Interviewer: The target is methylated-DNA--protein-cysteine methyltransferase from Carnobacterium.

Target sequence: MLINSPIGFLHILEDQQGITNIIFVNEEEALAIKKVTTGPFGKQLALELERYFSGELKKFTVPLSLQVGTPFQQHVWQALQNVPYGSTQSYADIAVAIENPKAVRAIGQANRNNPLPIVIPCHRIIGKNGSMTGYSGASEIGIAKKRYLLALEKNNCVSAR

Starting antibody Fv, numbered sequentially along its heavy (H:) and light (L:) chains: VH: EVQLVQSGAELKKPGESLKISCKASGYSFTSYYIVWVRQMPGEGLEWMGSIYPDDSDTRYSLSFEGRVTFSVDKSTTTAYLQWSSLKVSDSAIYYCARPMRPANFLLGLAPWGQGTLVTVSS VL: DIVMTQSPSSLSASVGDRVTITCRASQSISHLLNWYQQKPGKAPKVLIYAASLLRSGIPSRFSGSGSGSHFTLTISSLQPEDFATYYCQEGAVPPWITFGQGTKVEIK

A model of the two together, with the target as the first chain:
Amino acid sequence: MLINSPIGFLHILEDQQGITNIIFVNEEEALAIKKVTTGPFGKQLALELERYFSGELKKFTVPLSLQVGTPFQQHVWQALQNVPYGSTQSYADIAVAIENPKAVRAIGQANRNNPLPIVIPCHRIIGKNGSMTGYSGASEIGIAKKRYLLALEKNNCVSAR
Amino acid sequence: EVQLVQSGAELKKPGESLKISCKASGYSFTSYYIVWVRQMPGEGLEWMGSIYPDDSDTRYSLSFEGRVTFSVDKSTTTAYLQWSSLKVSDSAIYYCARPMRPANFLLGLAPWGQGTLVTVSS
Amino acid sequence: DIVMTQSPSSLSASVGDRVTITCRASQSISHLLNWYQQKPGKAPKVLIYAASLLRSGIPSRFSGSGSGSHFTLTISSLQPEDFATYYCQEGAVPPWITFGQGTKVEIK
């Protein structure tokens, strides 16, 4: 399934249990994907992403299928899901949350390998001093996407916490 | 154009050191893994390991750990594969490749370098 | 660690034949399997990614199917230029990769 979003084209993959991957693709790759049939989880995620980018949806409800990754990676990705909309945490905060305070570098690497960006909020993890480095690697698009998502959430997080 | 251009063929003797290069161009070098693959004569493809140039996060396959070293030079956008002491059994073609996506291998490896033939004989 | 097993290891077929190559993973990799073609003296090239998505510029006679641990590459009508070695590859657990051992396709 292909979704056009403010931060680029998204290729959505699913299995019988839920969404397995969200992959950023370029225009050429997007053309190859547009003929792929969409399952029920992809349809649900498309609606939720539309509401998320409009600022309306604060929590995704589509089922996720984390069938891959090491036990450590899956533990990190599960901990990321607990970071609230409009909030940020440090890699050290995640290290405490998974009860492995010495694993900060490895958490950064697991955050980079997140199979479900946006829905698993790797963009909500920043450096202790507010540094934006490390999201999806140092790609020219990675930091820009992170800034976009954080700004979207900040601008729409108007309620008392 | 996204390209990986490898250094030329090498003829070496057992025990000699060697460093071969993979020059990347046309993309953000630090944003994509570089993958090294060995192909021995008449054999299949063997993943040797991967390096992420931004932070030099390196993973070697069990067969190659301790036998080779990966490195990068960000200023020249070049990846390196190095042996401290070659063996005759290191005679093979060595490829560098980049994944199609920045931080994963989900869409496979493209582009590939043209390969570097390494011949080690006494 | 994930082991990828291809079958057959080699085959001979005539032009026009349907050719099927299978790849089995030692554990579920979902749909995260890629297929490559390699011709003698050349670097491998991606044919199919994510089990079934045909890369731009690859002929439509190539198709892929499967998920979990069983995958199939099919060439619906073998052409002379399809004489090559084919590899499956998984990357389900970054940054690790595993290739299958290869399937050599020979034209009769």

Designer: All structures and binding effects here are computed predictions, not measurements.

Interviewer: What does threonine in place of L:Leu53 do?

Designer: It is predicted to be harmless but no help, so the parent sequence stays. Either side chain in CDR-L2 rests against target His11.

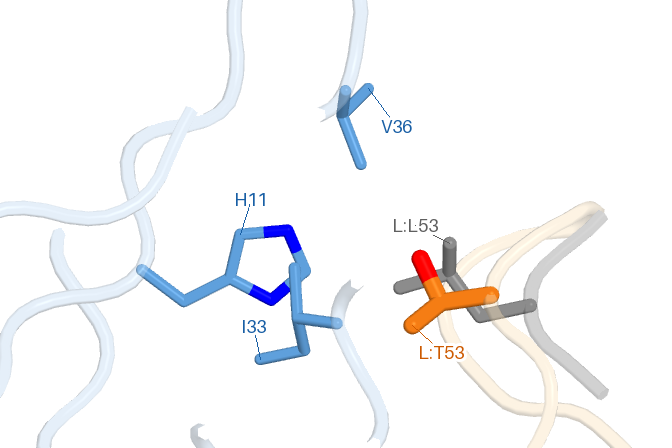
Threonine in place of L:Leu53 near target His11, Ile33 and Val36, with the old side chain gray, the new orange and target residues blue. These views use one predicted model apiece and draw its polar contacts as dashes; the text follows the consensus of the predictions, so the two can differ.

Interviewer: And serine in place of H:Asp55, with methionine in place of H:Leu107?

Designer: Predicted affinity is far lower. H:Asp55 in CDR-H2 forms a salt bridge with target Arg112, while H:Leu107 in CDR-H3 grazes target Glu29. Losing the charge may matter, but this mutant has no reliable pose and neither change is isolated.

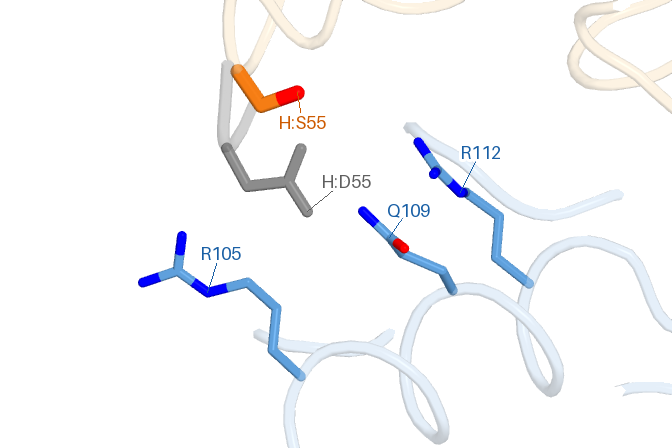
Serine in place of H:Asp55, with target Arg105, Gln109 and Arg112.

Interviewer: What about isoleucine in place of L:Pro94 and tryptophan in place of L:Ile97?

Designer: The modelled interaction is about as strong, and neither CDR-L3 change is kept. Proline lies against target Asn113, its backbone hydrogen-bonded to target Gln73; isoleucine only brushes target Thr70 and Gln73. Position L:97 makes no lasting contact either way. New CDR-H3 contacts with target Asn113 may compensate.

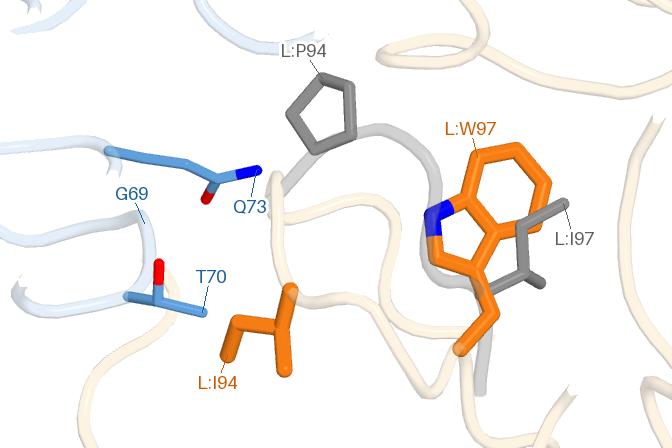
Isoleucine in place of L:Pro94 and tryptophan in place of L:Ile97, with target Gly69, Thr70 and Gln73 and the old binder overlaid on the new pose.

Interviewer: Tyrosine in place of H:Arg59, with valine in place of L:Pro94?

Designer: That pair is predicted to be harmful. Tyrosine preserves the hydrogen bond to target Gln109. Valine's backbone bonds to target Asn113, whereas proline's reaches target Gln73. Elsewhere, H:Asp55 loses its salt bridge to target Arg112, which may explain the decline.

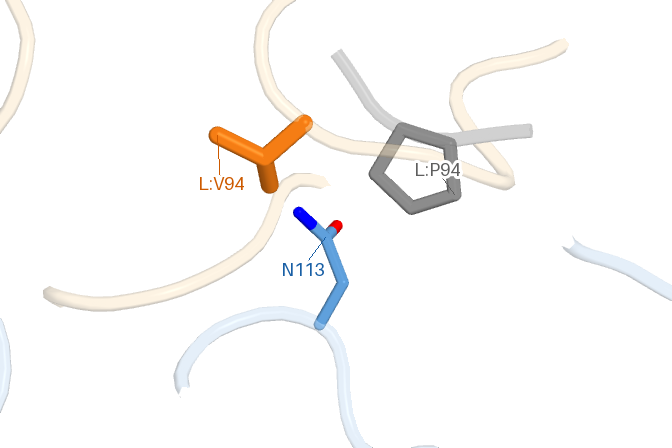
Valine in place of L:Pro94, with target Asn113.

Interviewer: How about asparagine in place of H:Arg101 and tryptophan in place of L:Ser30?

Designer: The modelled interaction gets much weaker. In the parent sequence, this CDR-H3 arginine touches target Ile23, bonds to the backbone of target Phe24 and pairs with target Glu29. The serine skims target Thr20 and Val68. Tryptophan might crowd that spot, but the mutant cannot be placed confidently, so the cause remains open.

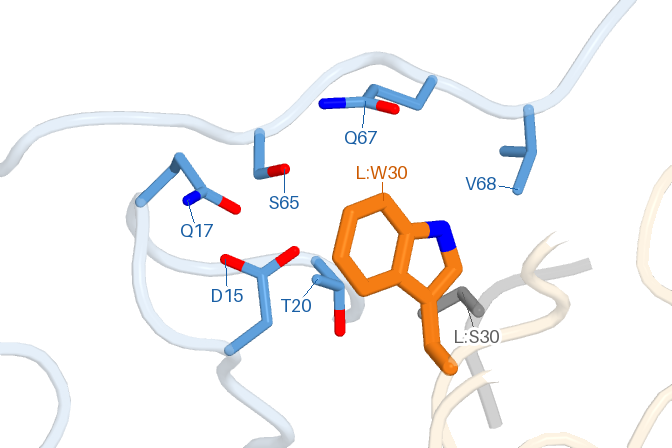
Tryptophan in place of L:Ser30, with target residues including Thr20, Gln67 and Val68.

Interviewer: And glutamine in place of H:Leu107?

Designer: Predicted affinity is lower. Leucine grazes target Glu29, and glutamine adds only faint contacts with target Ile23, Phe24 and Val25, while H:Arg101 loses its bond to target Phe24. A polar amide may suit these nonpolar neighbours poorly.

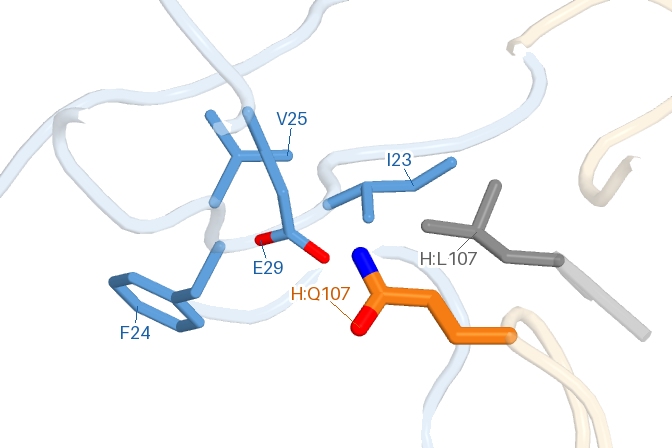
Glutamine in place of H:Leu107, with target Ile23, Phe24, Val25 and Glu29.

Interviewer: Serine in place of H:Asn104?

Designer: Predicted affinity is essentially unchanged, so asparagine stays. Neither residue steadily contacts the target from this CDR-H3 position.

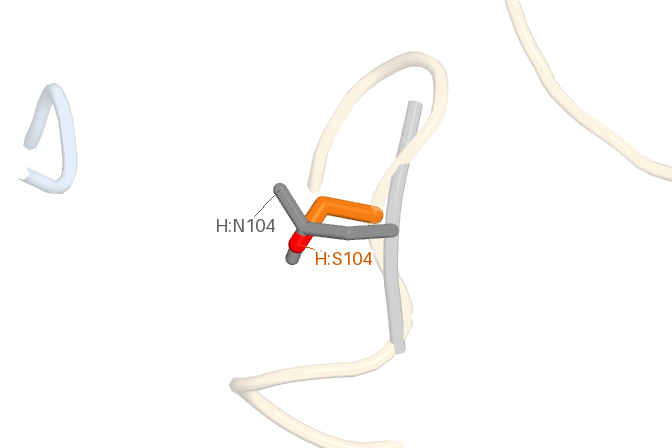
Serine in place of H:Asn104, with no target residue close enough to draw.

Interviewer: What happens with glycine in place of H:Arg101?

Designer: The modelled interaction gets stronger, and this mutant becomes the parent sequence. Arginine's contacts give way to a faint touch on target Glu29, but the pose shifts. H:Arg98 now forms a salt bridge with that glutamate, H:Tyr32 hydrogen-bonds to it, and H:Ser31 gains a hydrogen bond to target Ser139. Removing the long side chain may let the loop settle differently, with other residues taking over.

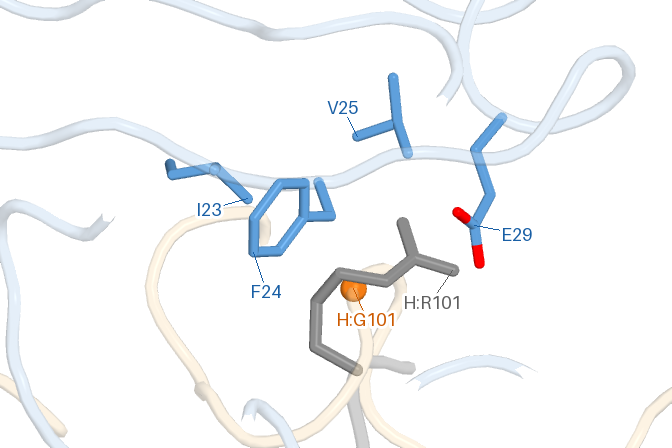
Glycine in place of H:Arg101, with target Ile23, Phe24, Val25 and Glu29.

Interviewer: On that background, what does glutamine in place of H:Leu107 do?

Designer: It is again predicted to be harmful. Both residues sit against target Ile23, but the mutant loses the bond from H:Tyr32 to target Glu29 and the contact between H:Pro102 and target Phe24. Leucine's nonpolar side chain seems to suit this patch better.

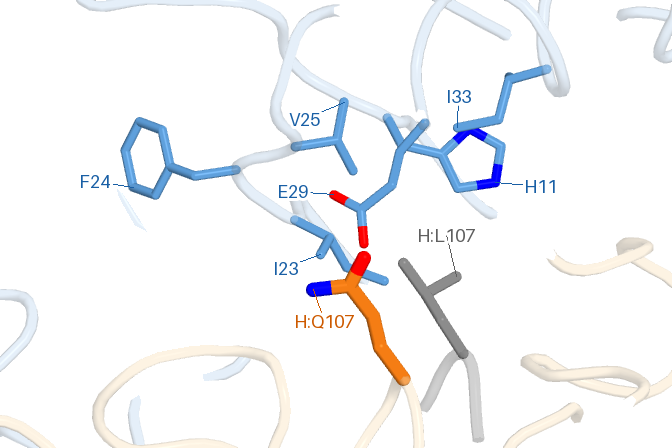
Glutamine in place of H:Leu107, with target residues including His11, Ile23, Phe24 and Glu29.

Interviewer: Isoleucine in place of H:Asn104, with asparagine in place of L:Tyr49?

Designer: Predicted affinity drops sharply. The framework tyrosine lies against target His11 and hydrogen-bonds to it, whereas the shorter asparagine makes no steady contact. Position H:104 merely trades a faint touch on target Ile23 for one on target Asn113. Losing tyrosine is the likelier cause, though it isn't isolated.

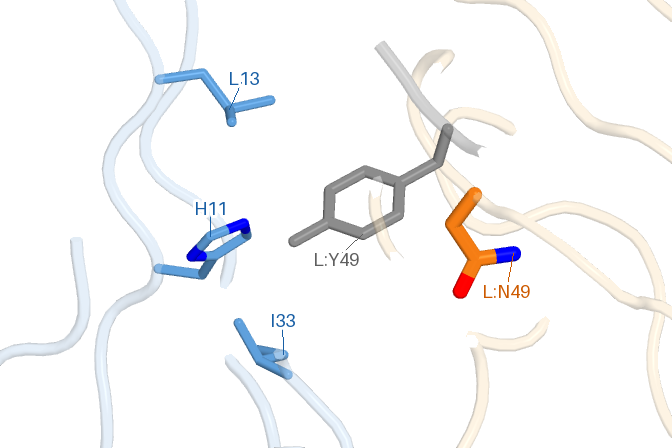
Asparagine in place of L:Tyr49, with target His11, Leu13 and Ile33.

Interviewer: And threonine in place of H:Ser31, with histidine in place of H:Leu107?

Designer: Together they are predicted to be very harmful. Threonine in CDR-H1 touches target Gly137, Ala138 and Ser139 but lacks serine's hydrogen bond. Histidine still meets target Ile23. The pose shifts, and H:Tyr32, H:Arg98 and H:Met100 all let go of target Glu29, a plausible cost that either change could trigger.

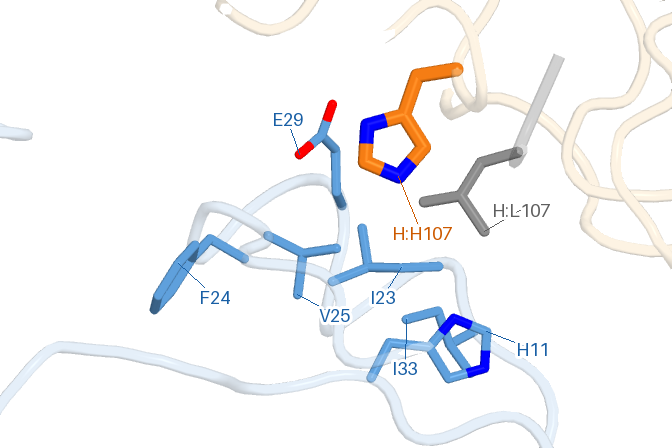
Histidine in place of H:Leu107, with target residues including His11, Ile23 and Glu29.

Interviewer: What about phenylalanine in place of L:Leu53?

Designer: The modelled interaction holds roughly level, so leucine stays. Leucine now contacts target Val36, and the larger ring also reaches target His11 and Leu13. Lost heavy-chain contacts with target Glu29 may cancel that gain.

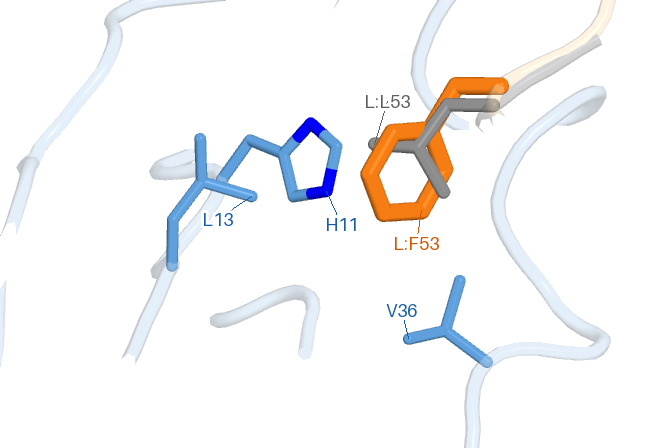
Phenylalanine in place of L:Leu53, with target His11, Leu13 and Val36 and the old binder overlaid on the new pose.

Interviewer: Glutamine in place of H:Asp57, with tyrosine in place of H:Gly101?

Designer: Predicted affinity is much lower, and no trustworthy pose emerges. The aspartate hydrogen-bonds to target Gln109 and pairs with target Arg112, while glycine hardly reaches target Glu29. Lost charge, added bulk or both could be responsible.

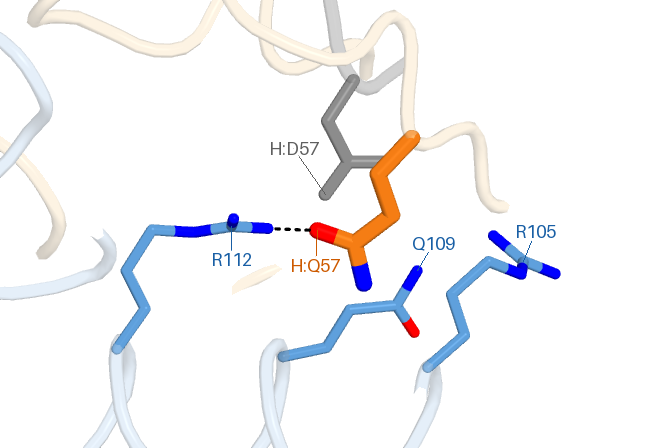
Glutamine in place of H:Asp57, with target Arg105, Gln109 and Arg112.

Interviewer: How about tyrosine in place of H:Ser31 and aspartate in place of L:Ile29?

Designer: The modelled interaction gets far weaker. Serine bonds to target Ser139, and isoleucine in CDR-L1 brushes target Val68. Tyrosine may be too large, or aspartate may unsettle its loop, but without a dependable pose the contacts cannot tell us.

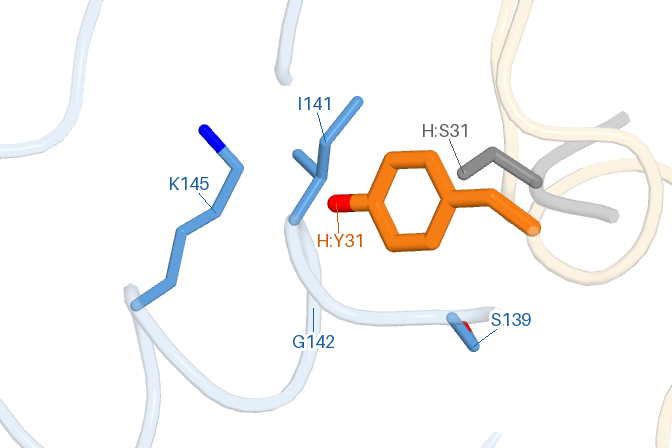
Tyrosine in place of H:Ser31, with target Ser139, Ile141, Gly142 and Lys145.

Interviewer: Serine in place of H:Arg59, with phenylalanine in place of L:Leu32?

Designer: This mutant is predicted to be harmless, without enough benefit to keep. Serine gives up arginine's hydrogen bond to target Gln109, while phenylalanine retains leucine's contact with target Val68 and adds target Asn21. The effects may offset each other.

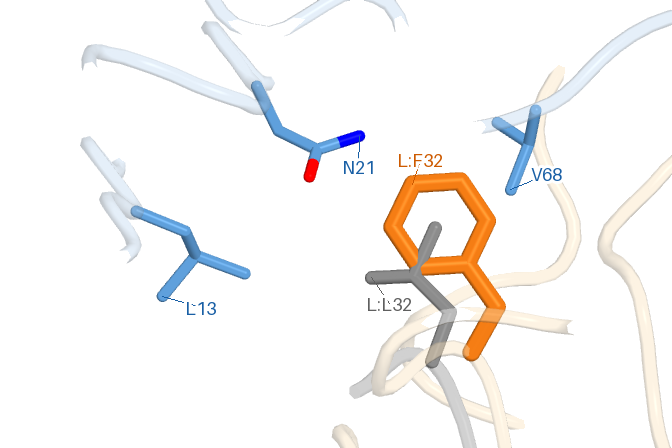
Phenylalanine in place of L:Leu32, with target Leu13, Asn21 and Val68.

Interviewer: And glutamate in place of H:Leu106, with lysine in place of L:Ala92?

Designer: Predicted affinity is higher, and both changes join the parent sequence. Glutamate in CDR-H3 keeps leucine's packing against target Asn21 and Ile23 and adds a hydrogen bond to that asparagine, whose amide suits a carboxylate partner. Where alanine in CDR-L3 touches target Val68, lysine bonds to the backbone of target Gln67, and its own backbone bonds to that of target Gly69. L:His31 also gains hydrogen bonds to target Thr20 and Asn21. These polar contacts probably help, but the credit belongs to the pair.

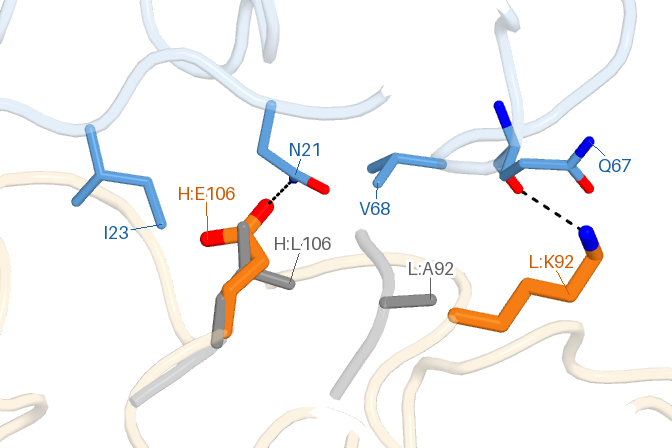
Glutamate in place of H:Leu106 and lysine in place of L:Ala92, with target Asn21, Ile23, Gln67 and Val68.

Interviewer: Which design comes out best overall?

Designer: The one carrying H:Gly101, H:Glu106 and L:Lys92. Its predicted affinity is far higher than the starting design's, and its interface is modelled with confidence.

Final sequence: VH: EVQLVQSGAELKKPGESLKISCKASGYSFTSYYIVWVRQMPGEGLEWMGSIYPDDSDTRYSLSFEGRVTFSVDKSTTTAYLQWSSLKVSDSAIYYCARPMGPANFELGLAPWGQGTLVTVSS VL: DIVMTQSPSSLSASVGDRVTITCRASQSISHLLNWYQQKPGKAPKVLIYAASLLRSGIPSRFSGSGSGSHFTLTISSLQPEDFATYYCQEGKVPPWITFGQGTKVEIK

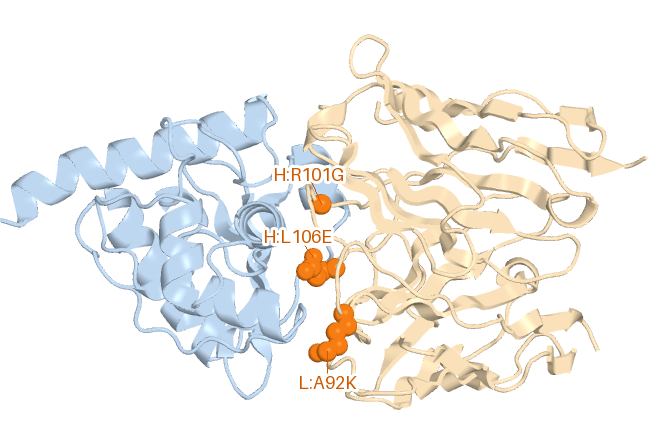
The whole final complex, with the target pale blue, the binder pale orange and side chains that differ from the start as orange spheres.

Interviewer: So what does this target want from a binder?

Designer: The predictions favor acidic residues at H:55 and H:57 facing target Arg112, with H:Tyr33 hydrogen-bonding alongside. They favor glycine at H:101, with H:Tyr32, H:Arg98 and H:Met100 gathered around target Glu29. Leucine at H:107 suits target Ile23, and tyrosine at L:49 suits target His11. Glutamate at H:106 together with lysine at L:92 supplies hydrogen bonds to target Asn21 and the backbone around target Gln67.

They disfavor glutamine at H:107. Less certainly, because those changes come in pairs, they argue against removing the CDR-H2 acids, shortening L:Tyr49, charging L:29, or putting large rings at L:30, H:31 or H:101. Extra packing, as at L:53, brings no predicted gain when the contacts around target Glu29 are lost in exchange.